Substitutions in a minibinder against RecX

The starting design is a 90-residue minibinder modelled against the bacterial regulatory protein RecX.

Target sequence: MSARTPLEIRALRMLARREHSRQELEQKLAAHRESCETDELAEVLDTLEQQGYLSEQRAVEQIARTRRARFGSHRIVHELKAKGIDSHWIDNILPTLKETELEAALYIWSKKFDHPPASKEERSKQVRFMMNRGFSMETIRQVFAQVGEAST

Starting binder: GYKELAEISLKKAENSDDPDEKLLLEILADLLLYAAKKSDGEEISEFEREEMKLKMKILEISIKYAVKGDEEKMEKAIKALKALNKAAFN

Computed backbone of the complex, before any changes:
Amino acid sequence: MSARTPLEIRALRMLARREHSRQELEQKLAAHRESCETDELAEVLDTLEQQGYLSEQRAVEQIARTRRARFGSHRIVHELKAKGIDSHWIDNILPTLKETELEAALYIWSKKFDHPPASKEERSKQVRFMMNRGFSMETIRQVFAQVGEAST
Amino acid sequence: GYKELAEISLKKAENSDDPDEKLLLEILADLLLYAAKKSDGEEISEFEREEMKLKMKILEISIKYAVKGDEEKMEKAIKALKALNKAAFN
């Protein structure tokens, strides 16, 4: 096996802290570069991908898993796109996001609010919070259906 | 035990002025804490196990690179890495 370069070691240490998409890792290495040529960077990323240290699939799965505790599907998908993840990877994770959307919404709602909305104003405030977290209105309505709106 | 060794590694990371060394020591601490978790019989998901296997491979590469050119340190590093790998995964 060929001796590793300083660029490879830096990339490996970043990958050990968490998964990265190829584009994210490329941008980080290029932004804080030690005089590396574009060809060297691409070769390092190709090598690390071939060796299994860099994986688009694992990056997608880790983002979906860790972001699910705080966010709805819209924000998770937006982050994946921002990190340069191709649409086919996003399409592959969509069933998992769909299956976990309501459970995530209920969990996040319960952490932020300790009672169903008691007024129109309170409901609007709770809706805005949940939408800002990336949940669809359909999901939010399902949350309120399960936790109940205040009854008279 | 492994928790004590992890605390020592994190303390060394806090005292280091080298960002790359800090990263290396933090990875070592993660694996030592994982070894402690396994030794205590805590449940470990297949996903967590695979993540730690990858970290272990990267730690091995990174430590061997850091001590490259020093045969005495290399020999000690290989022995320590073998012991850690056995504790975490065997």

The binder lays its second and third helices on a largely helical, arginine-rich surface. From helix 2, Asp20 and Glu26 form salt bridges with target Arg10 and Arg17, while Leu23 and Ile27 add nonpolar contacts. From helix 3, Leu54, Ile58 and Ile61 gather around target Tyr53, Phe47 and Glu51 meet target Arg65, and Ser62 and Tyr65 reach target Arg13 and Ile9, respectively.

All structures and effects here are computed predictions, plausible but untested by experiment. Each candidate makes its substitutions in the baseline, the best binder so far, which at first is the starting design.

1. What do phenylalanine 47 to glutamate and leucine 54 to lysine together do to affinity? Prediction: They lower it. In the baseline, these helix 3 residues rest against target Arg65 and Tyr53, respectively. The candidate cannot be placed reliably on RecX. Trading two nonpolar contacts for charged groups may be costly, but the effects cannot be separated here.

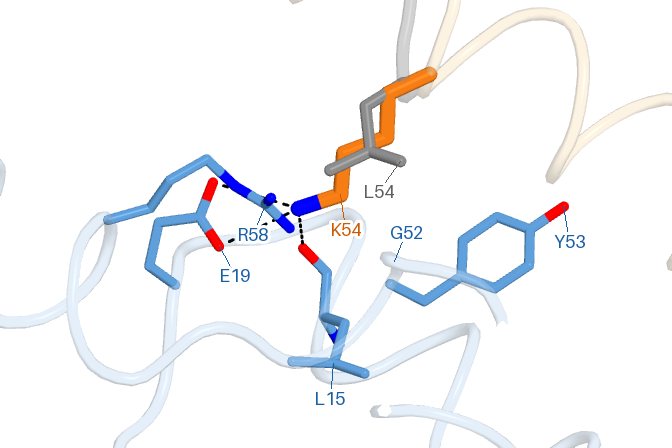
Leucine 54 to lysine near target Glu19, Tyr53 and Arg58, with the old side chain gray, the new one orange and target residues blue. Here and below, any dashes link polar atoms that lie close in one sampled model; only those that persist from model to model count as bonds in the text.

2. How does lysine 57 to tryptophan change binding? Prediction: It erodes binding severely. Lys57, on helix 3, only grazes target Tyr53, and the candidate has no dependable bound arrangement. So small an original contact does not explain so large a loss.

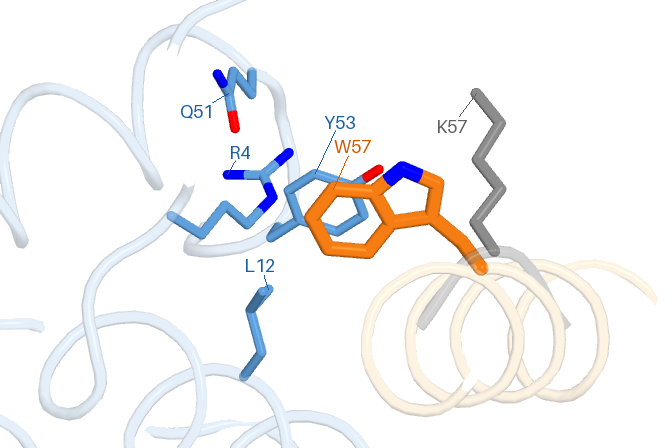
Lysine 57 to tryptophan, overlaid on the baseline pose near target Arg4, Leu12, Gln51 and Tyr53.

3. Weaker or stronger: the binder with serine 62 to alanine? Prediction: Much weaker. Ser62 lies against target Arg13 and hydrogen-bonds to it. Alanine lacks the hydroxyl, and the binder's placement becomes uncertain, suggesting that a small polar group suits this spot in the baseline.

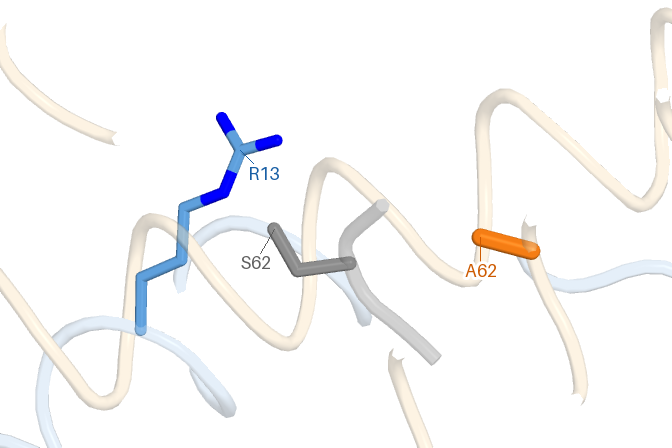
Serine 62 to alanine, overlaid on the baseline pose beside target Arg13.

4. Claim: isoleucine 58 to valine with tyrosine 65 to lysine makes a better binder than the baseline. Agree or disagree? Prediction: Disagree; it is expected to bind worse. Ile58 nestles among target Leu12, Leu15, Ala16 and Tyr53, while binder Tyr65 covers target Ile9. No clear docking emerges for the candidate. Valine is a carbon smaller and lysine replaces a ring with a flexible, charged chain, so either could loosen the nonpolar packing.

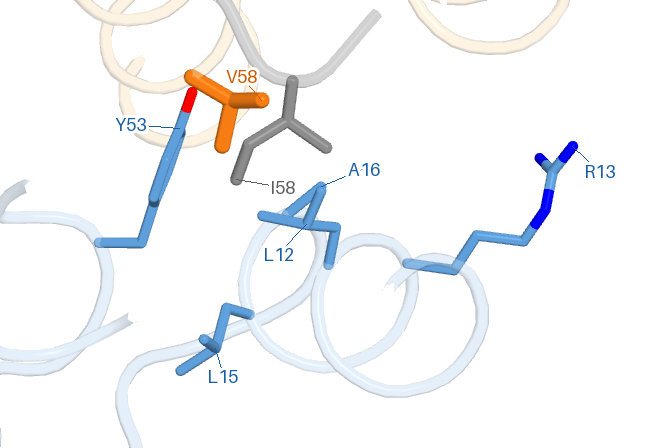
Isoleucine 58 to valine among target Leu12, Leu15, Ala16 and Tyr53.

5. True or false: leucine 54 to tyrosine would boost affinity? Prediction: False; computed affinity falls sharply. Leu54 leans on target Tyr53, but with tyrosine there the complex is poorly defined. Aromatic neighbors pair well only when geometry allows, and the larger, rigid side chain may not fit where leucine does.

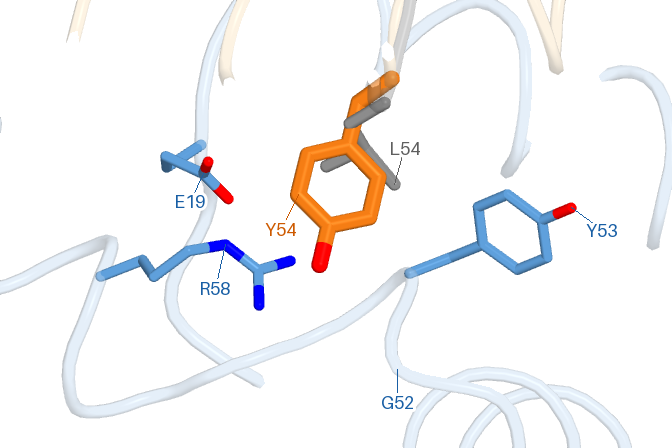
Leucine 54 to tyrosine near target Glu19, Gly52, Tyr53 and Arg58.

6. Is the candidate with isoleucine 58 to proline a stronger binder than the baseline? Prediction: No, weaker. Ile58 fills the nonpolar patch between target Leu12 and Tyr53, and no trustworthy contacts can be assigned to its replacement. Proline probably covers less of the patch and, lacking a backbone amide hydrogen, may also distort helix 3.

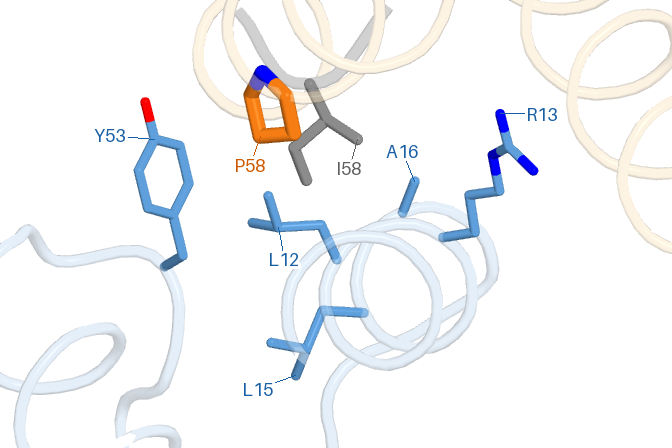
Isoleucine 58 to proline, overlaid on the baseline pose among target Leu12, Leu15, Ala16 and Tyr53.

7. What do glutamate 51 to leucine and lysine 57 to asparagine do to affinity? Prediction: They lower it. Glu51 forms a salt bridge with target Arg65, and binder Lys57 brushes target Tyr53. The candidate's position is unresolved. Leucine cannot keep the salt bridge, a plausible cost, although the asparagine may contribute too.

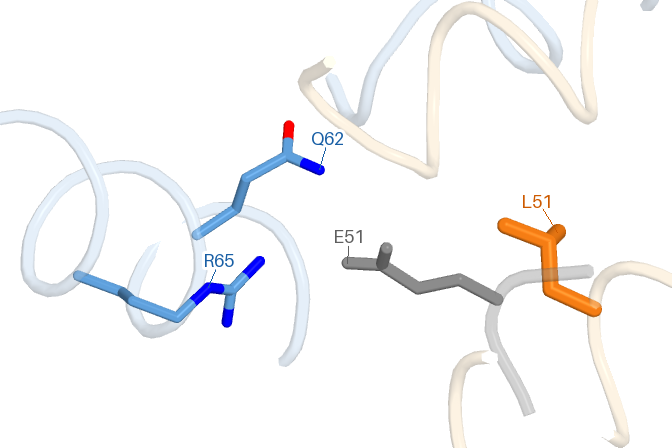
Glutamate 51 to leucine, overlaid on the baseline pose near target Gln62 and Arg65.

8. How does leucine 54 to lysine, on its own, change binding? Prediction: It erodes binding greatly. Leucine's contact with target Tyr53 gives way to an uncertain interface. Since tyrosine also fares badly, position 54 appears to prefer a compact, nonpolar side chain. The contacts do not explain why candidate 1, with this same lysine, suffers less.

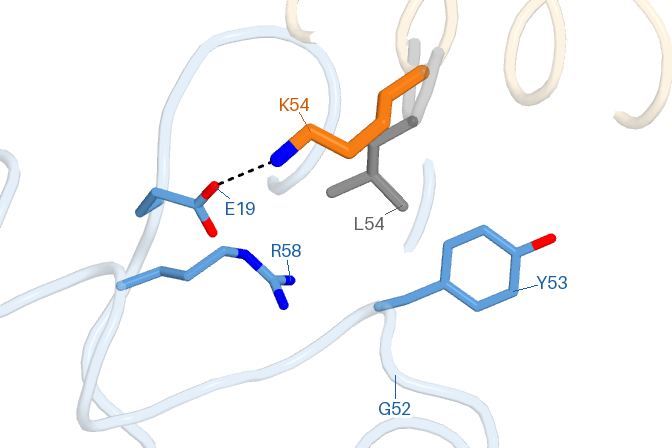
Leucine 54 to lysine near target Glu19, Gly52, Tyr53 and Arg58.

9. Weaker or stronger: the binder with leucine 23 to aspartate and lysine 57 to phenylalanine? Prediction: Far weaker. Leu23, on helix 2, lies against target Arg13 and Arg17, while binder Lys57 skims target Tyr53. The candidate finds no convincing fit. Arginine has a hydrocarbon stem that leucine can cover, so an acid need not be the better partner. However, an aromatic ring at 57 is already unfavorable in candidate 2, and either substitution could be responsible.

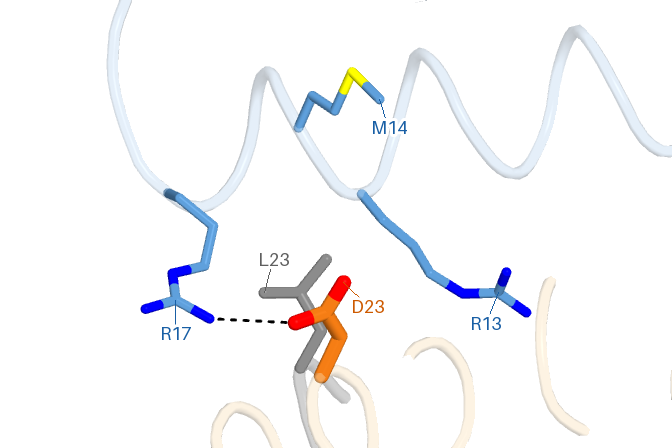
Leucine 23 to aspartate near target Arg13, Met14 and Arg17.

10. Claim: phenylalanine 47 to aspartate with serine 62 to glutamate improves on the baseline. Agree or disagree? Prediction: Disagree; modelled binding is far worse. The original residues touch target Arg65 and Arg13, respectively. Both replacements offer a complementary charge, yet no reliable complex results. Lost packing at 47 or crowding at 62 could outweigh the attraction.

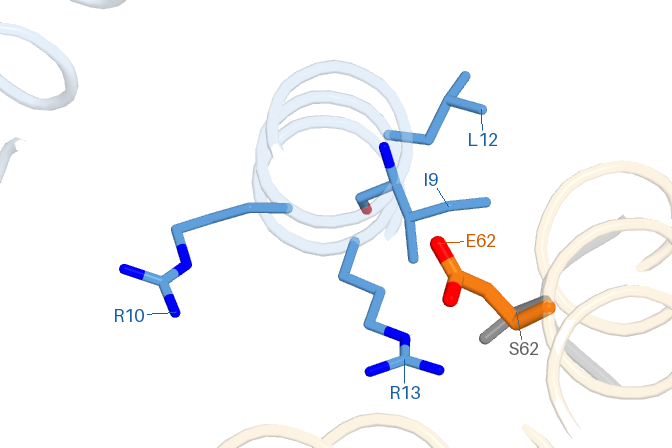
Serine 62 to glutamate, overlaid on the baseline pose near target Ile9, Arg10, Leu12 and Arg13.

11. True or false: serine 62 to aspartate with tyrosine 65 to methionine would boost affinity? Prediction: False; expected affinity drops steeply. The baseline has a hydrogen bond to target Arg13 and a ring against target Ile9, whereas the candidate's contacts cannot be established. Alanine, glutamate and aspartate at 62 all accompany large losses, hinting that serine's particular size and polarity matter, though only alanine is tested alone.

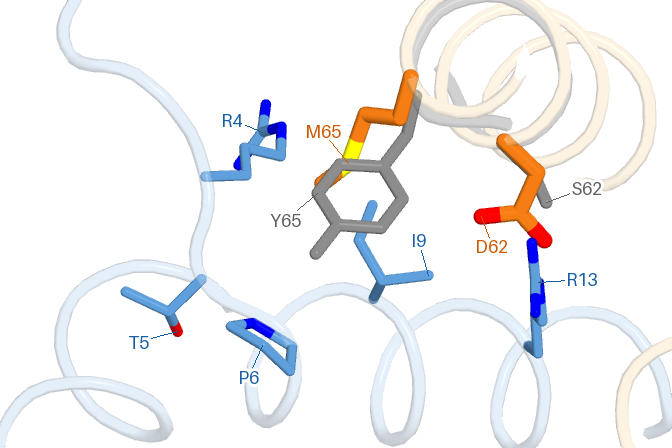
Serine 62 to aspartate and tyrosine 65 to methionine, overlaid on the baseline pose near target Pro6, Ile9 and Arg13.

12. Is the candidate with leucine 24 to aspartate a stronger binder than the baseline? Prediction: Yes, much stronger. Leu24, on helix 2, hardly reaches target Arg13, whereas Asp24 presses against it and forms a salt bridge. Binder Asp20 also gains contact with that arginine, while binder Ser62 loses its hydrogen bond to it. Turning a marginal contact into a charge pair probably more than repays that loss. This candidate becomes the baseline.

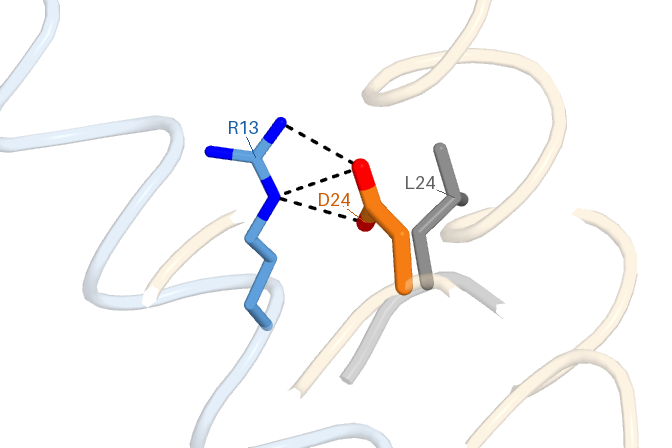
Leucine 24 to aspartate beside target Arg13.

13. What do glutamate 51 to histidine and isoleucine 58 to valine do to affinity? Prediction: They lower it greatly. In this baseline, Glu51 just brushes target Gln62, and binder Ile58 sits against target Leu12, Ala16 and Tyr53. The candidate has no well-defined placement. A second loss involving valine fits a need for isoleucine's bulk, but neither case isolates it.

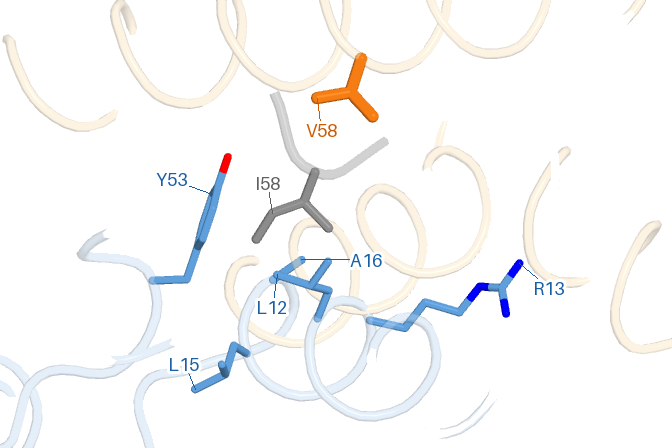
Isoleucine 58 to valine, overlaid on the baseline pose among target Leu12, Leu15, Ala16 and Tyr53.

14. How do glutamate 26 to leucine and phenylalanine 47 to glutamine change binding? Prediction: They boost it. Leu26 keeps glutamate's packing against target Arg17 but gives up the salt bridge, and binder Gln47 touches target Arg65 more lightly than phenylalanine does. These contacts do not account for the gain, and neither substitution can take sole credit. Both join Asp24 in the baseline.

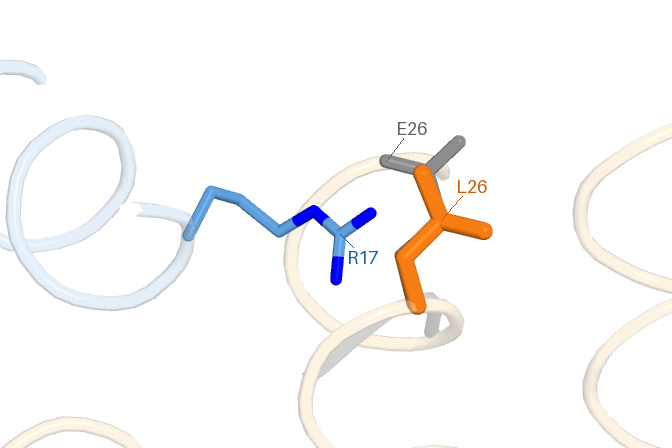
Glutamate 26 to leucine beside target Arg17.

15. Weaker or stronger: the binder with isoleucine 27 to threonine? Prediction: Stronger. Ile27 contacts target Arg13, Ala16 and Arg17. Threonine stays against the alanine and hydrogen-bonds to target Arg17. Elsewhere, binder Leu26 gains a backbone hydrogen bond to the same arginine, binder Ile61 gains contact with target Tyr53, and binder Tyr65 loses contact with target Pro6. With both a methyl and a hydroxyl, threonine seems suited to this boundary between nonpolar and charged surface. It is carried forward.

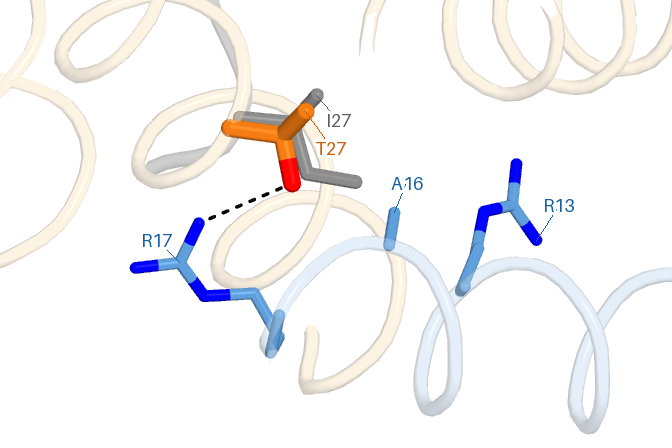
Isoleucine 27 to threonine near target Arg13, Ala16 and Arg17.

16. Claim: aspartate 30 to leucine makes a better binder than the baseline. Agree or disagree? Prediction: Disagree; it is expected to bind far worse. Asp30, on helix 2, forms a salt bridge with target Arg17, and with leucine the docking becomes doubtful. With binder Glu26 already gone, this may remove the arginine's remaining acidic partner.

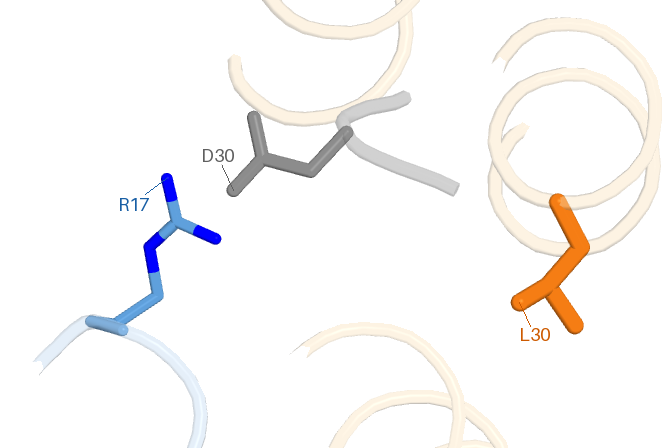
Aspartate 30 to leucine, overlaid on the baseline pose beside target Arg17.

17. True or false: leucine 26 to tryptophan would boost affinity? Prediction: False; computed affinity stays about level. Both residues lie against target Arg17 and make a backbone hydrogen bond with it, so the large ring apparently adds little. The baseline keeps leucine.

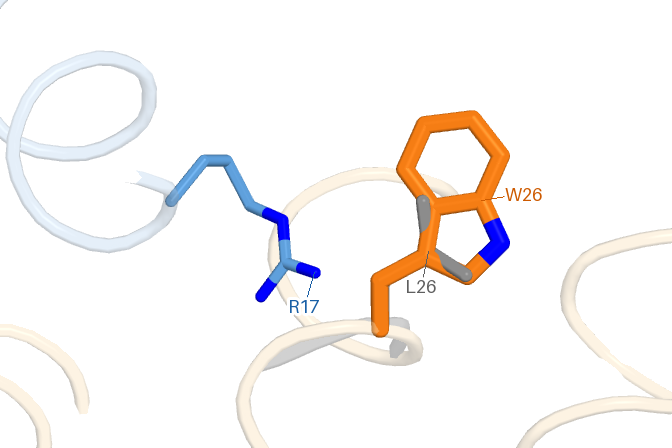
Leucine 26 to tryptophan beside target Arg17.

The best design overall is candidate 15, which carries leucine 24 to aspartate, glutamate 26 to leucine, isoleucine 27 to threonine and phenylalanine 47 to glutamine. Its interface is modelled with confidence, and it is predicted to bind far better than the start.

Final binder: GYKELAEISLKKAENSDDPDEKLDLLTLADLLLYAAKKSDGEEISEQEREEMKLKMKILEISIKYAVKGDEEKMEKAIKALKALNKAAFN

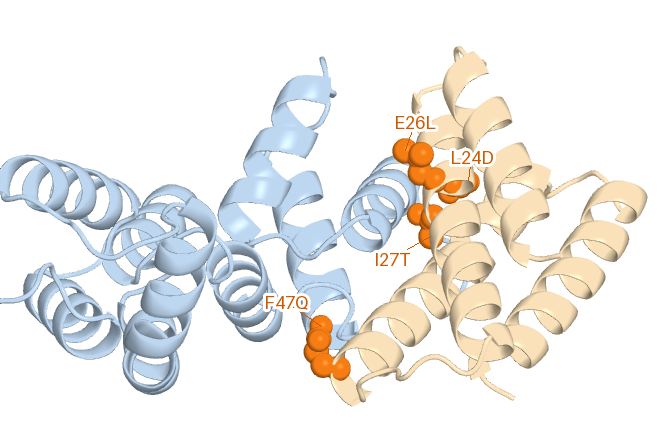
The whole final complex, with the target pale blue, the binder pale orange and side chains that differ from the start as orange spheres.

On binder helix 2, the predictions favor well-placed partners for the target's arginines: Asp20 for target Arg10 and Arg13, Asp24 for target Arg13, and Asp30 and the small, polar Thr27 for target Arg17. Binder Leu23 supplies nonpolar packing among them, and leucine and tryptophan serve about equally at 26.

On helix 3, they favor keeping aliphatic Leu54, Ile58 and Ile61 around target Tyr53, with binder Ile58 also covering target Leu12, Leu15 and Ala16. Small, polar Ser62 sits by target Arg13, aromatic Tyr65 covers target Ile9, and in the final model binder Gln47 and Glu51 offer target Arg65 a hydrogen bond and a salt bridge.

The predictions argue against lysine or tyrosine at binder position 54, tryptophan at 57, proline at 58, alanine at 62 and leucine in place of Asp30. They also caution against adding an acid merely because an arginine is near: aspartate helps at 24, but every candidate with a new acid at 23, 47 or 62, each alongside another substitution, is predicted to bind worse.